# Shaping a nanobody against a PIN domain protein

The target is a PIN domain-containing protein from Candidatus Amesbacteria, possibly a single domain of a longer chain. The site lies mainly on two helical stretches and the loops that follow them, mixing hydrophobic side chains with lysines and glutamates. All structures and outcomes here come from a structural model, so they are plausible but untested predictions.

Target sequence: MNLVVDASVVLAVLLGEKENSKVVLTLAKAESLLSPMIIFYEVLNGLKYGVTRKRLIKEEAGEAWEKFRELGIEMIEQEGEAEAIFELACDRNISVYDAAYIVLAKKFKCQLLSLDKRLAELV

Starting nanobody: QVQLQESGGGLVQAGDSLRLSCTTSGSIFRSLAMGWFRQAPGEEREFGASIGKSGRTNYADSVKGRFTISRDNAKNTVYLQMNSLKAEDTAVYYCAAGLGFSARSRGLYFYWGQGTQVTVSS

The predicted pose of the binder on its target:
Amino acid sequence: MNLVVDASVVLAVLLGEKENSKVVLTLAKAESLLSPMIIFYEVLNGLKYGVTRKRLIKEEAGEAWEKFRELGIEMIEQEGEAEAIFELACDRNISVYDAAYIVLAKKFKCQLLSLDKRLAELV
Amino acid sequence: QVQLQESGGGLVQAGDSLRLSCTTSGSIFRSLAMGWFRQAPGEEREFGASIGKSGRTNYADSVKGRFTISRDNAKNTVYLQMNSLKAEDTAVYYCAAGLGFSARSRGLYFYWGQGTQVTVSS
């Protein structure tokens, strides 16, 4: 029903890297796509790197950003969850940014879709 | 493995109506956003109309008020009702399926039909 998605999956879709894949089918089946607020910056950063490394021009990055908005990802504020995020990050030796995704997936009792298999397994 | 098949195209006179249908193979039709795009000779494929899995719709300004997109989940079919047709509506019409809530962006549509010709004579 609900699905938490991270920037790795989203950027792959926006840049056409997962066309006709199981990732697209999985995204289509979700009723709602959820992510922590950090995804806003992670997507922008990924697009910026694409431009800086000459894999995109700014126009293409702008088009990808419009596609991002059309995916309809609900970005969730995690006030009150700072302790859970920090504890998980320390316990599993991962960044607080990655832990935010895992904590969100656990809160909504749903899966985390990520190209990083390690993170998906921690849910 | 989503396959789309358009039907209902043809030759009509300006002012006429025409209804296009697109049947989707596969079990995930209910999960897809569906759209109609069109391409006139020598032009790029452009957005016409879309309908999300929830039924939310979007229309290009050029067709708003004249075209209506709808879906019948029991028949795995999306329709485009085209009223008050004009010569500039002449194009090949493509059914498309993809992600998002009634997305306009061509890049969010990953499955495409072969197209059906609509010709509007003046």
């Amino acid at each position: 029903m609900n699905l938490v998605v991270d920037a790795s999956v989203v950027l792959a879709v926006l840049l056409g890297e997962k066309e006709n894949s199981k990732v697209v089918l999985t995204l289509a089946k979700a009723e709602s796509l959820l992510s922590p607020m950090i995804i806003f910056y992670e997507v922008l950063n990924g697009l910026k790197y694409g431009v800086t490394r000459k894999r995109l021009i700014k126009e293409e990055a702008g088009e990808a950003w419009e596609k991002f908005r059309e995916l309809g990802i609900e970005m969730i504020e995690q006030e009150g969850e700072a302790e859970a995020i920090f504890e998980l990050a320390c316990d599993r030796n991962i960044s607080v940014y990655d832990a935010a995704y895992i904590v969100l997936a656990k809160k909504f009792k749903c899966q985390l879709l990520s190209l990083d298999k390690r993170l998906a397994e921690l849910v | 493995q989503v396959q789309l098949q358009e039907s209902g195209g043809g030759l009509v006179q300006a002012g006429d109506s025409l209804r296009l249908s697109c049947t989707t193979s596969g079990s995930i039709f209910r999960s897809l956003a569906m759209g109609w795009f069109r391409q006139a000779p020598g032009e790029e494929r452009e957005f016409g109309a879309s309908i999300g899995k929830s039924g939310r719709t979007n229309y290009a300004d050029s067709v708003k008020g004249r075209f209506t997109i709808s879906r019948d989940n029991a028949k795995n079919t999306v329709y485009l009702q085209m009223n008050s047709l004009k010569a500039e509506d002449t194009a090949v019409y493509y059914c498309a399926a993809g992600l998002g809530f009634s997305a306009r962006s061509r890049g969010l549509y990953f499955y495409w039909g072969q197209g059906t010709q609509v010709t509007v004579s003046s």

Residues are numbered sequentially along each chain, without an antibody scheme. At the start, the binder's CDR3 loop spans target V24, L27, A28, K67 and E70 to G72, while K53 in CDR2 reaches the target backbone at A28 and A30. Each variant is built from, and compared with, the best design so far, called the incumbent.

## The CDR loops and their surroundings

The first variant combines M34->I, R56->S and S102->N, and is predicted to improve binding. These positions, in CDR1, CDR2 and CDR3 respectively, make no lasting contact with the target before or after, so contacts do not explain the gain. All three changes carry forward.

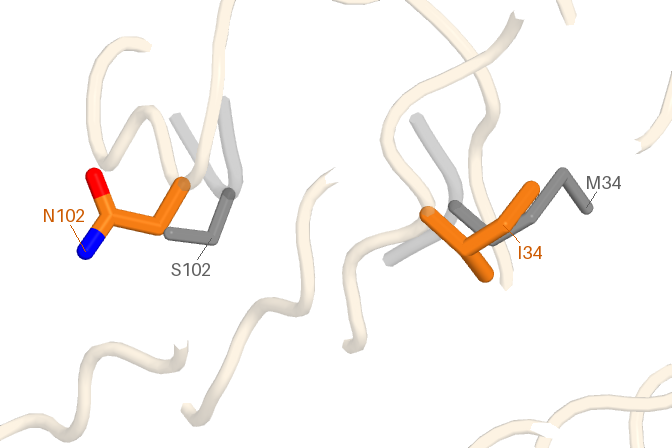
M34->I and S102->N, with no target residue near enough to draw; in the close-ups, old side chains are gray, new ones orange and target residues blue. Here and below, any dashes link polar atoms that lie close in one sampled model; the text follows the consensus of the predictions, so the two can differ.

Within CDR3, F101->V, R104->N and G107->Q are together predicted to impair binding severely. In the incumbent, F101 rests against target G72, the backbone of R104 hydrogen-bonds to target E70, and G107 grazes target K67. The variant has no reliable placement on the target. Valine may be too short to replace the ring, or the loop may need glycine's flexibility, but neither idea is tested alone.

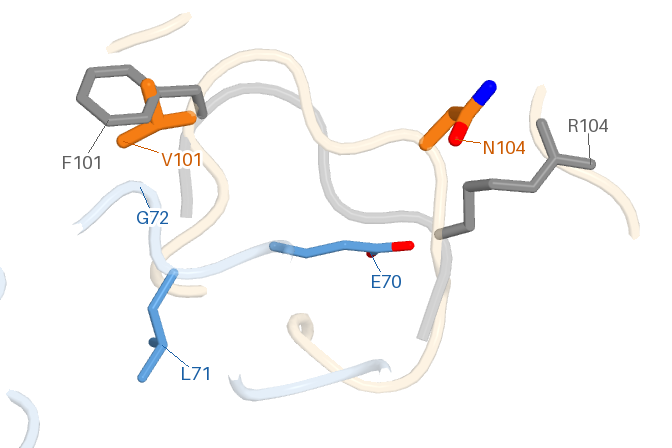
F101->V and R104->N beside target E70, L71 and G72.

With K53->F, G107->Y and L108->K, the prediction is again a large impairment, and the model cannot settle on a binding mode. Phenylalanine lacks the amino group with which K53 can bond to the target backbone. Lysine at 108 puts a charge where leucine lay against target K67, E70 and L71, and tyrosine adds bulk next door. The incumbent stays.

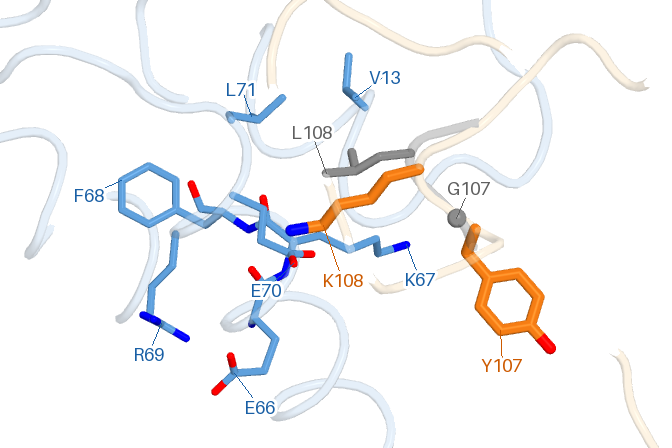
L108->K and G107->Y, overlaid on the incumbent's pose near target K67, E70 and L71.

## CDR1 and CDR3 along the target helices

The single CDR1 change L32->F is predicted to improve binding greatly. Leucine only brushes target A28, whereas phenylalanine sits against both L25 and A28. The larger, flat side chain probably covers hydrophobic helix surface that leucine leaves exposed. Nearby, binder S31 takes over from binder I28 in contacting target K29. This variant becomes the incumbent.

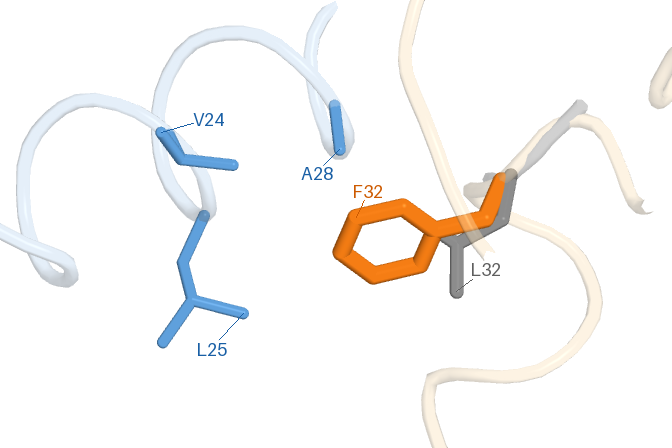
L32->F with target V24, L25 and A28.

Combining F32->L, S105->G and F110->A is predicted to impair binding sharply. The variant, whose position on the target is uncertain, gives up the rings that cover target L25 and A28 (F32) and V24 (F110). It also removes the S105 hydroxyl, which hydrogen-bonds to target E70. Any of these losses could contribute.

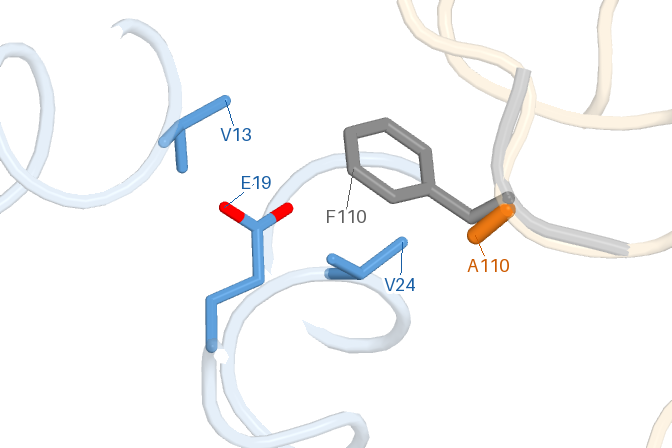
F110->A, overlaid on the incumbent's pose near target V13, E19 and V24.

Next come R104->Y, G107->D and Y111->H in CDR3, with a large predicted impairment and no dependable pose. R104 binds target E70 through its backbone, while G107 lies at the edge of target K67 and Y111 skims target S21, V24 and L25. These contacts offer little explanation, although losing a positive charge and adding a negative one near E70 may be unfavorable.

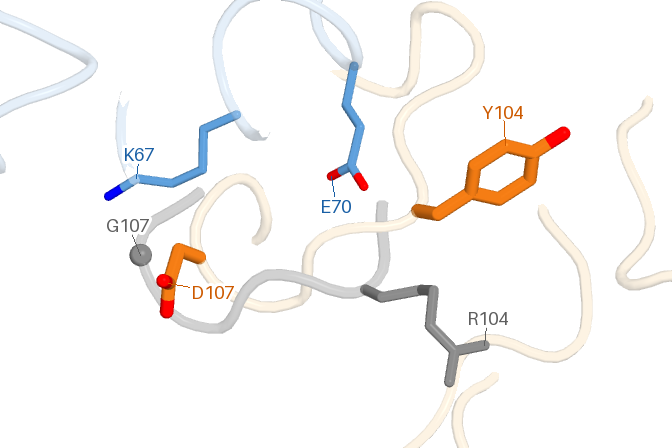
G107->D and R104->Y near target K67 and E70.

A variant carrying S31->N, S56->R and N102->K improves predicted binding. Position 31 keeps its contact with target K29 and trades A28 for L25. The restored R56 stays clear of the target, and K102 comes just within reach of target E70 and G72, where its charge may complement the glutamate. Binder K53 gains a hydrogen bond to the backbone of target K29, while binder A103 eases away from E70. No one change can take the credit, and all three enter the incumbent.

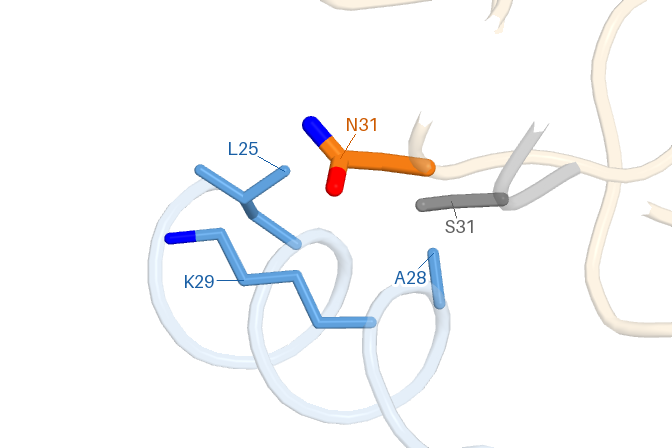
S31->N beside target L25, A28 and K29.

The set F32->L, S105->V and F110->I is predicted to impair binding badly, leaving no convincing complex. F32 now covers target V24 as well as L25 and A28, and F110 also meets V24. Their replacements are still hydrophobic but smaller, so they may leave gaps. Valine at 105, meanwhile, has no hydroxyl to offer target E70.

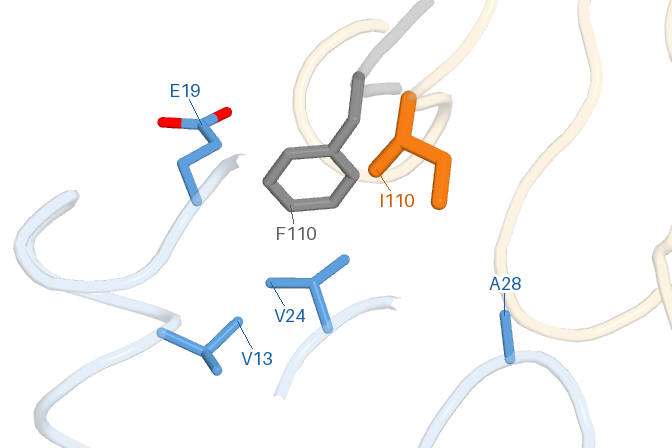
F110->I with target V13, E19, V24 and A28.

## The rim near target E70 and K29

On its own, A103->Q in CDR3 is predicted to impair binding. Alanine hardly reaches target E70, whereas glutamine lies against it and hydrogen-bonds to its backbone. However, binder L99 loses contact with target L71. The longer side chain may shift the loop, gaining a polar contact at the expense of a hydrophobic one. Alanine is retained.

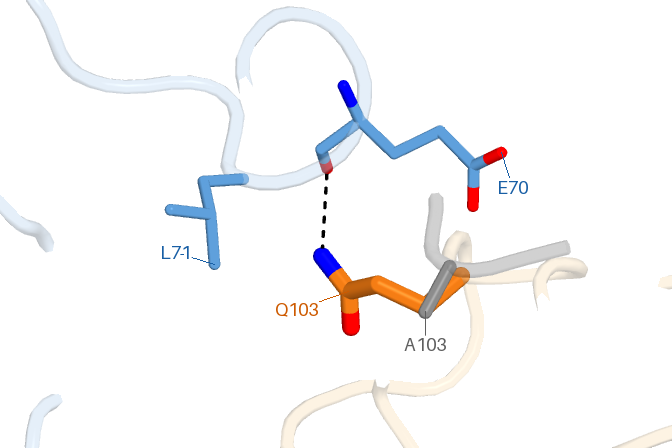
A103->Q next to target E70 and L71.

In CDR1, N31->W leaves predicted binding essentially unchanged. Tryptophan keeps asparagine's contacts with target L25 and K29 and adds A28. The position appears to have room for a large ring without benefiting from it, and the incumbent keeps N31.

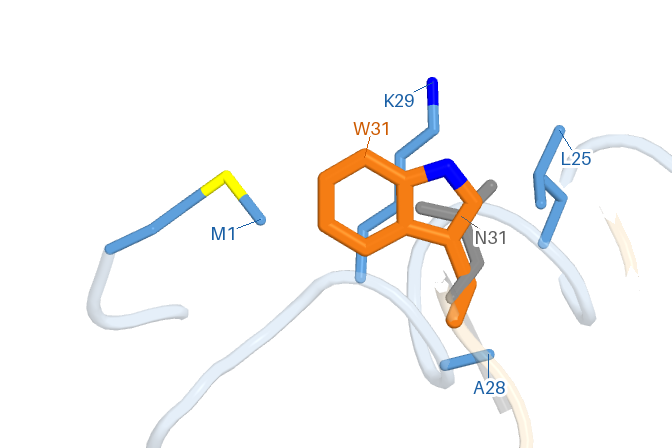
N31->W among target M1, L25, A28 and K29.

## Contacts across the site

Together, F32->L, L108->M and F110->S are predicted to impair binding heavily, and the binder finds no well-defined position. Both rings around target V24 are gone, one replaced by a small polar group. Methionine is hydrophobic but more flexible than leucine, and may fit less snugly against target K67, E70 and L71. Its own effect cannot be separated from the others.

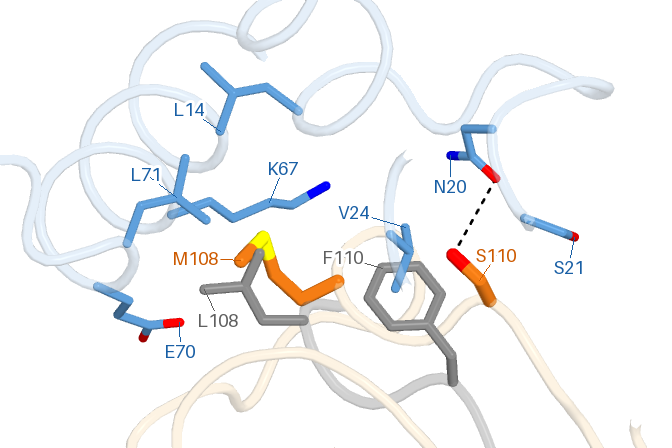
L108->M and F110->S near target V24, K67, E70 and L71.

For K102->L, A103->Q and Y111->R, the model predicts a steep impairment and gives no trustworthy pose. The original residues make only glancing contacts: K102 with target E70 and G72, A103 with E70, and Y111 with target S21. Glutamine at 103 is already unfavorable alone, but these light contacts do not account for so large a drop.

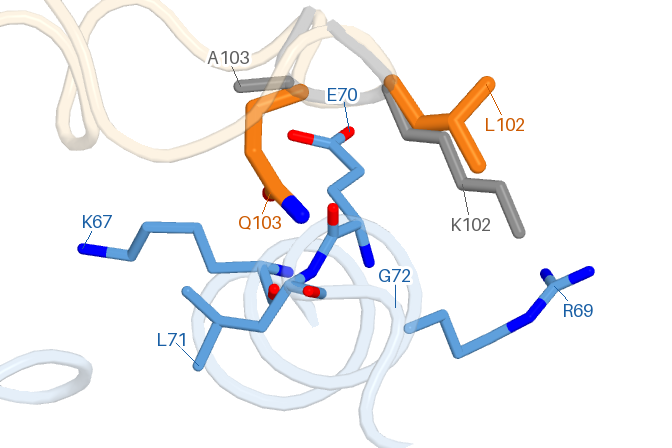
K102->L and A103->Q, overlaid on the incumbent's pose beside target K67 and R69 to G72.

The lone change A103->H impairs predicted binding. Like glutamine, histidine presses against target E70 and bonds to its backbone, and binder L99 again loses target L71. Binder L108 also leaves target K67, and binder K53 loses its bond to target K29. Both single replacements thus suggest that bulk at 103 disturbs contacts elsewhere.

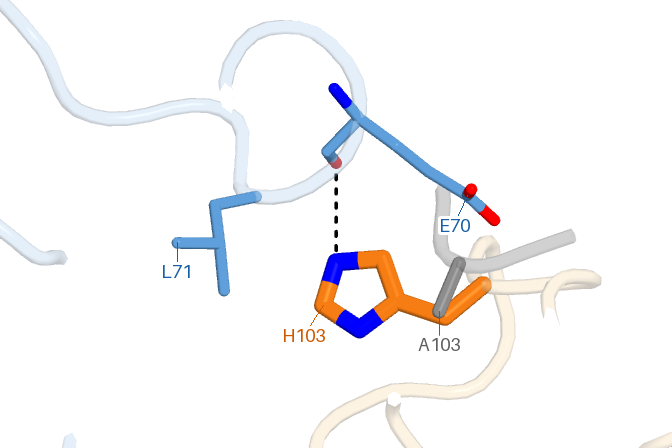
A103->H next to target E70 and L71.

Changing K53->L, G107->S and L108->I is predicted to impair binding markedly, with no clear docking arrangement. Leucine's side chain cannot supply the hydrogen bonds K53 makes to the backbone of target A28, K29 and A30. Near target K67, serine and the β-branched isoleucine may also reshape CDR3, though their separate effects are unknown.

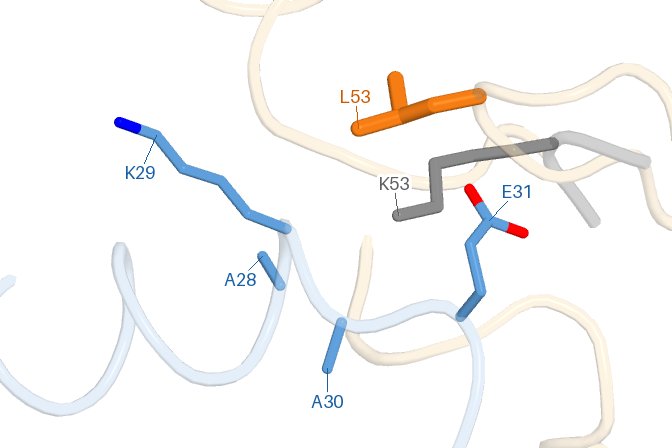
K53->L facing target A28, K29, A30 and E31.

The combination N31->R, K53->Y and L108->A brings a severe predicted impairment, and its placement is unresolved. Arginine puts a positive charge near target K29, tyrosine is unlikely to reproduce lysine's backbone bonds, and alanine removes most of the side chain that meets target K67, E70 and L71. The incumbent stands.

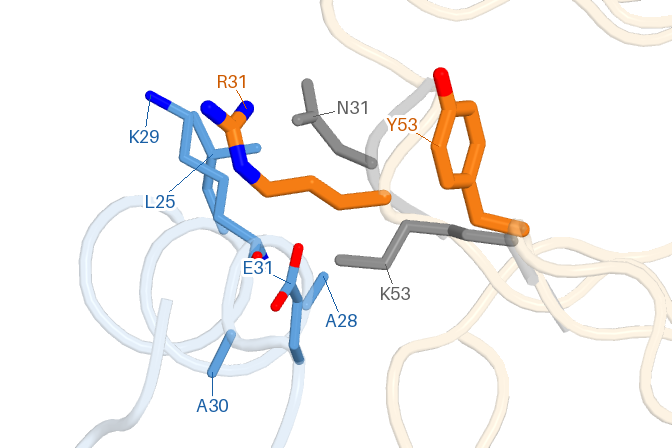
N31->R and K53->Y, overlaid on the incumbent's pose near target L25 and A28 to E31.

## What the target asks of a binder

The best design overall carries S31->N, L32->F, M34->I and S102->K relative to the start. It is predicted to bind far better than the starting nanobody, with a confidently modelled interface.

Final nanobody: QVQLQESGGGLVQAGDSLRLSCTTSGSIFRNFAIGWFRQAPGEEREFGASIGKSGRTNYADSVKGRFTISRDNAKNTVYLQMNSLKAEDTAVYYCAAGLGFKARSRGLYFYWGQGTQVTVSS

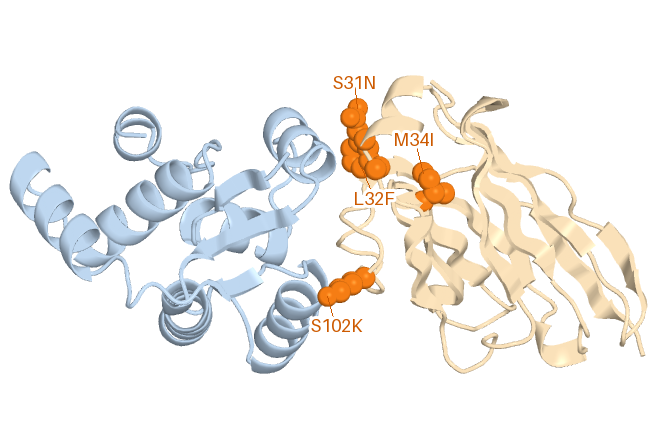
The final complex, with the target pale blue, the binder pale orange and side chains that differ from the start shown as orange spheres.

The predictions favor hydrophobic cover for target V24, L25, L27, A28 and L71, supplied by binder F32, L99, L108 and F110. The clearest evidence is for phenylalanine over leucine at 32. Polar contacts flank this patch: binder K53 bonds to the target backbone from A28 to A30, and target E70 is held by the S105 hydroxyl and the backbones of binder residues 104 and 105.

Every variant that replaces K53, S105, G107, L108 or F110 fares far worse in the model, but always alongside other changes, so keeping them is prudent although their individual roles are unproven. Binder position 31 accepts asparagine or tryptophan about equally, while 103 favors a small alanine over glutamine or histidine. The predictions argue against adding bulk for a new contact at the rim when it loosens the hydrophobic contacts already in place.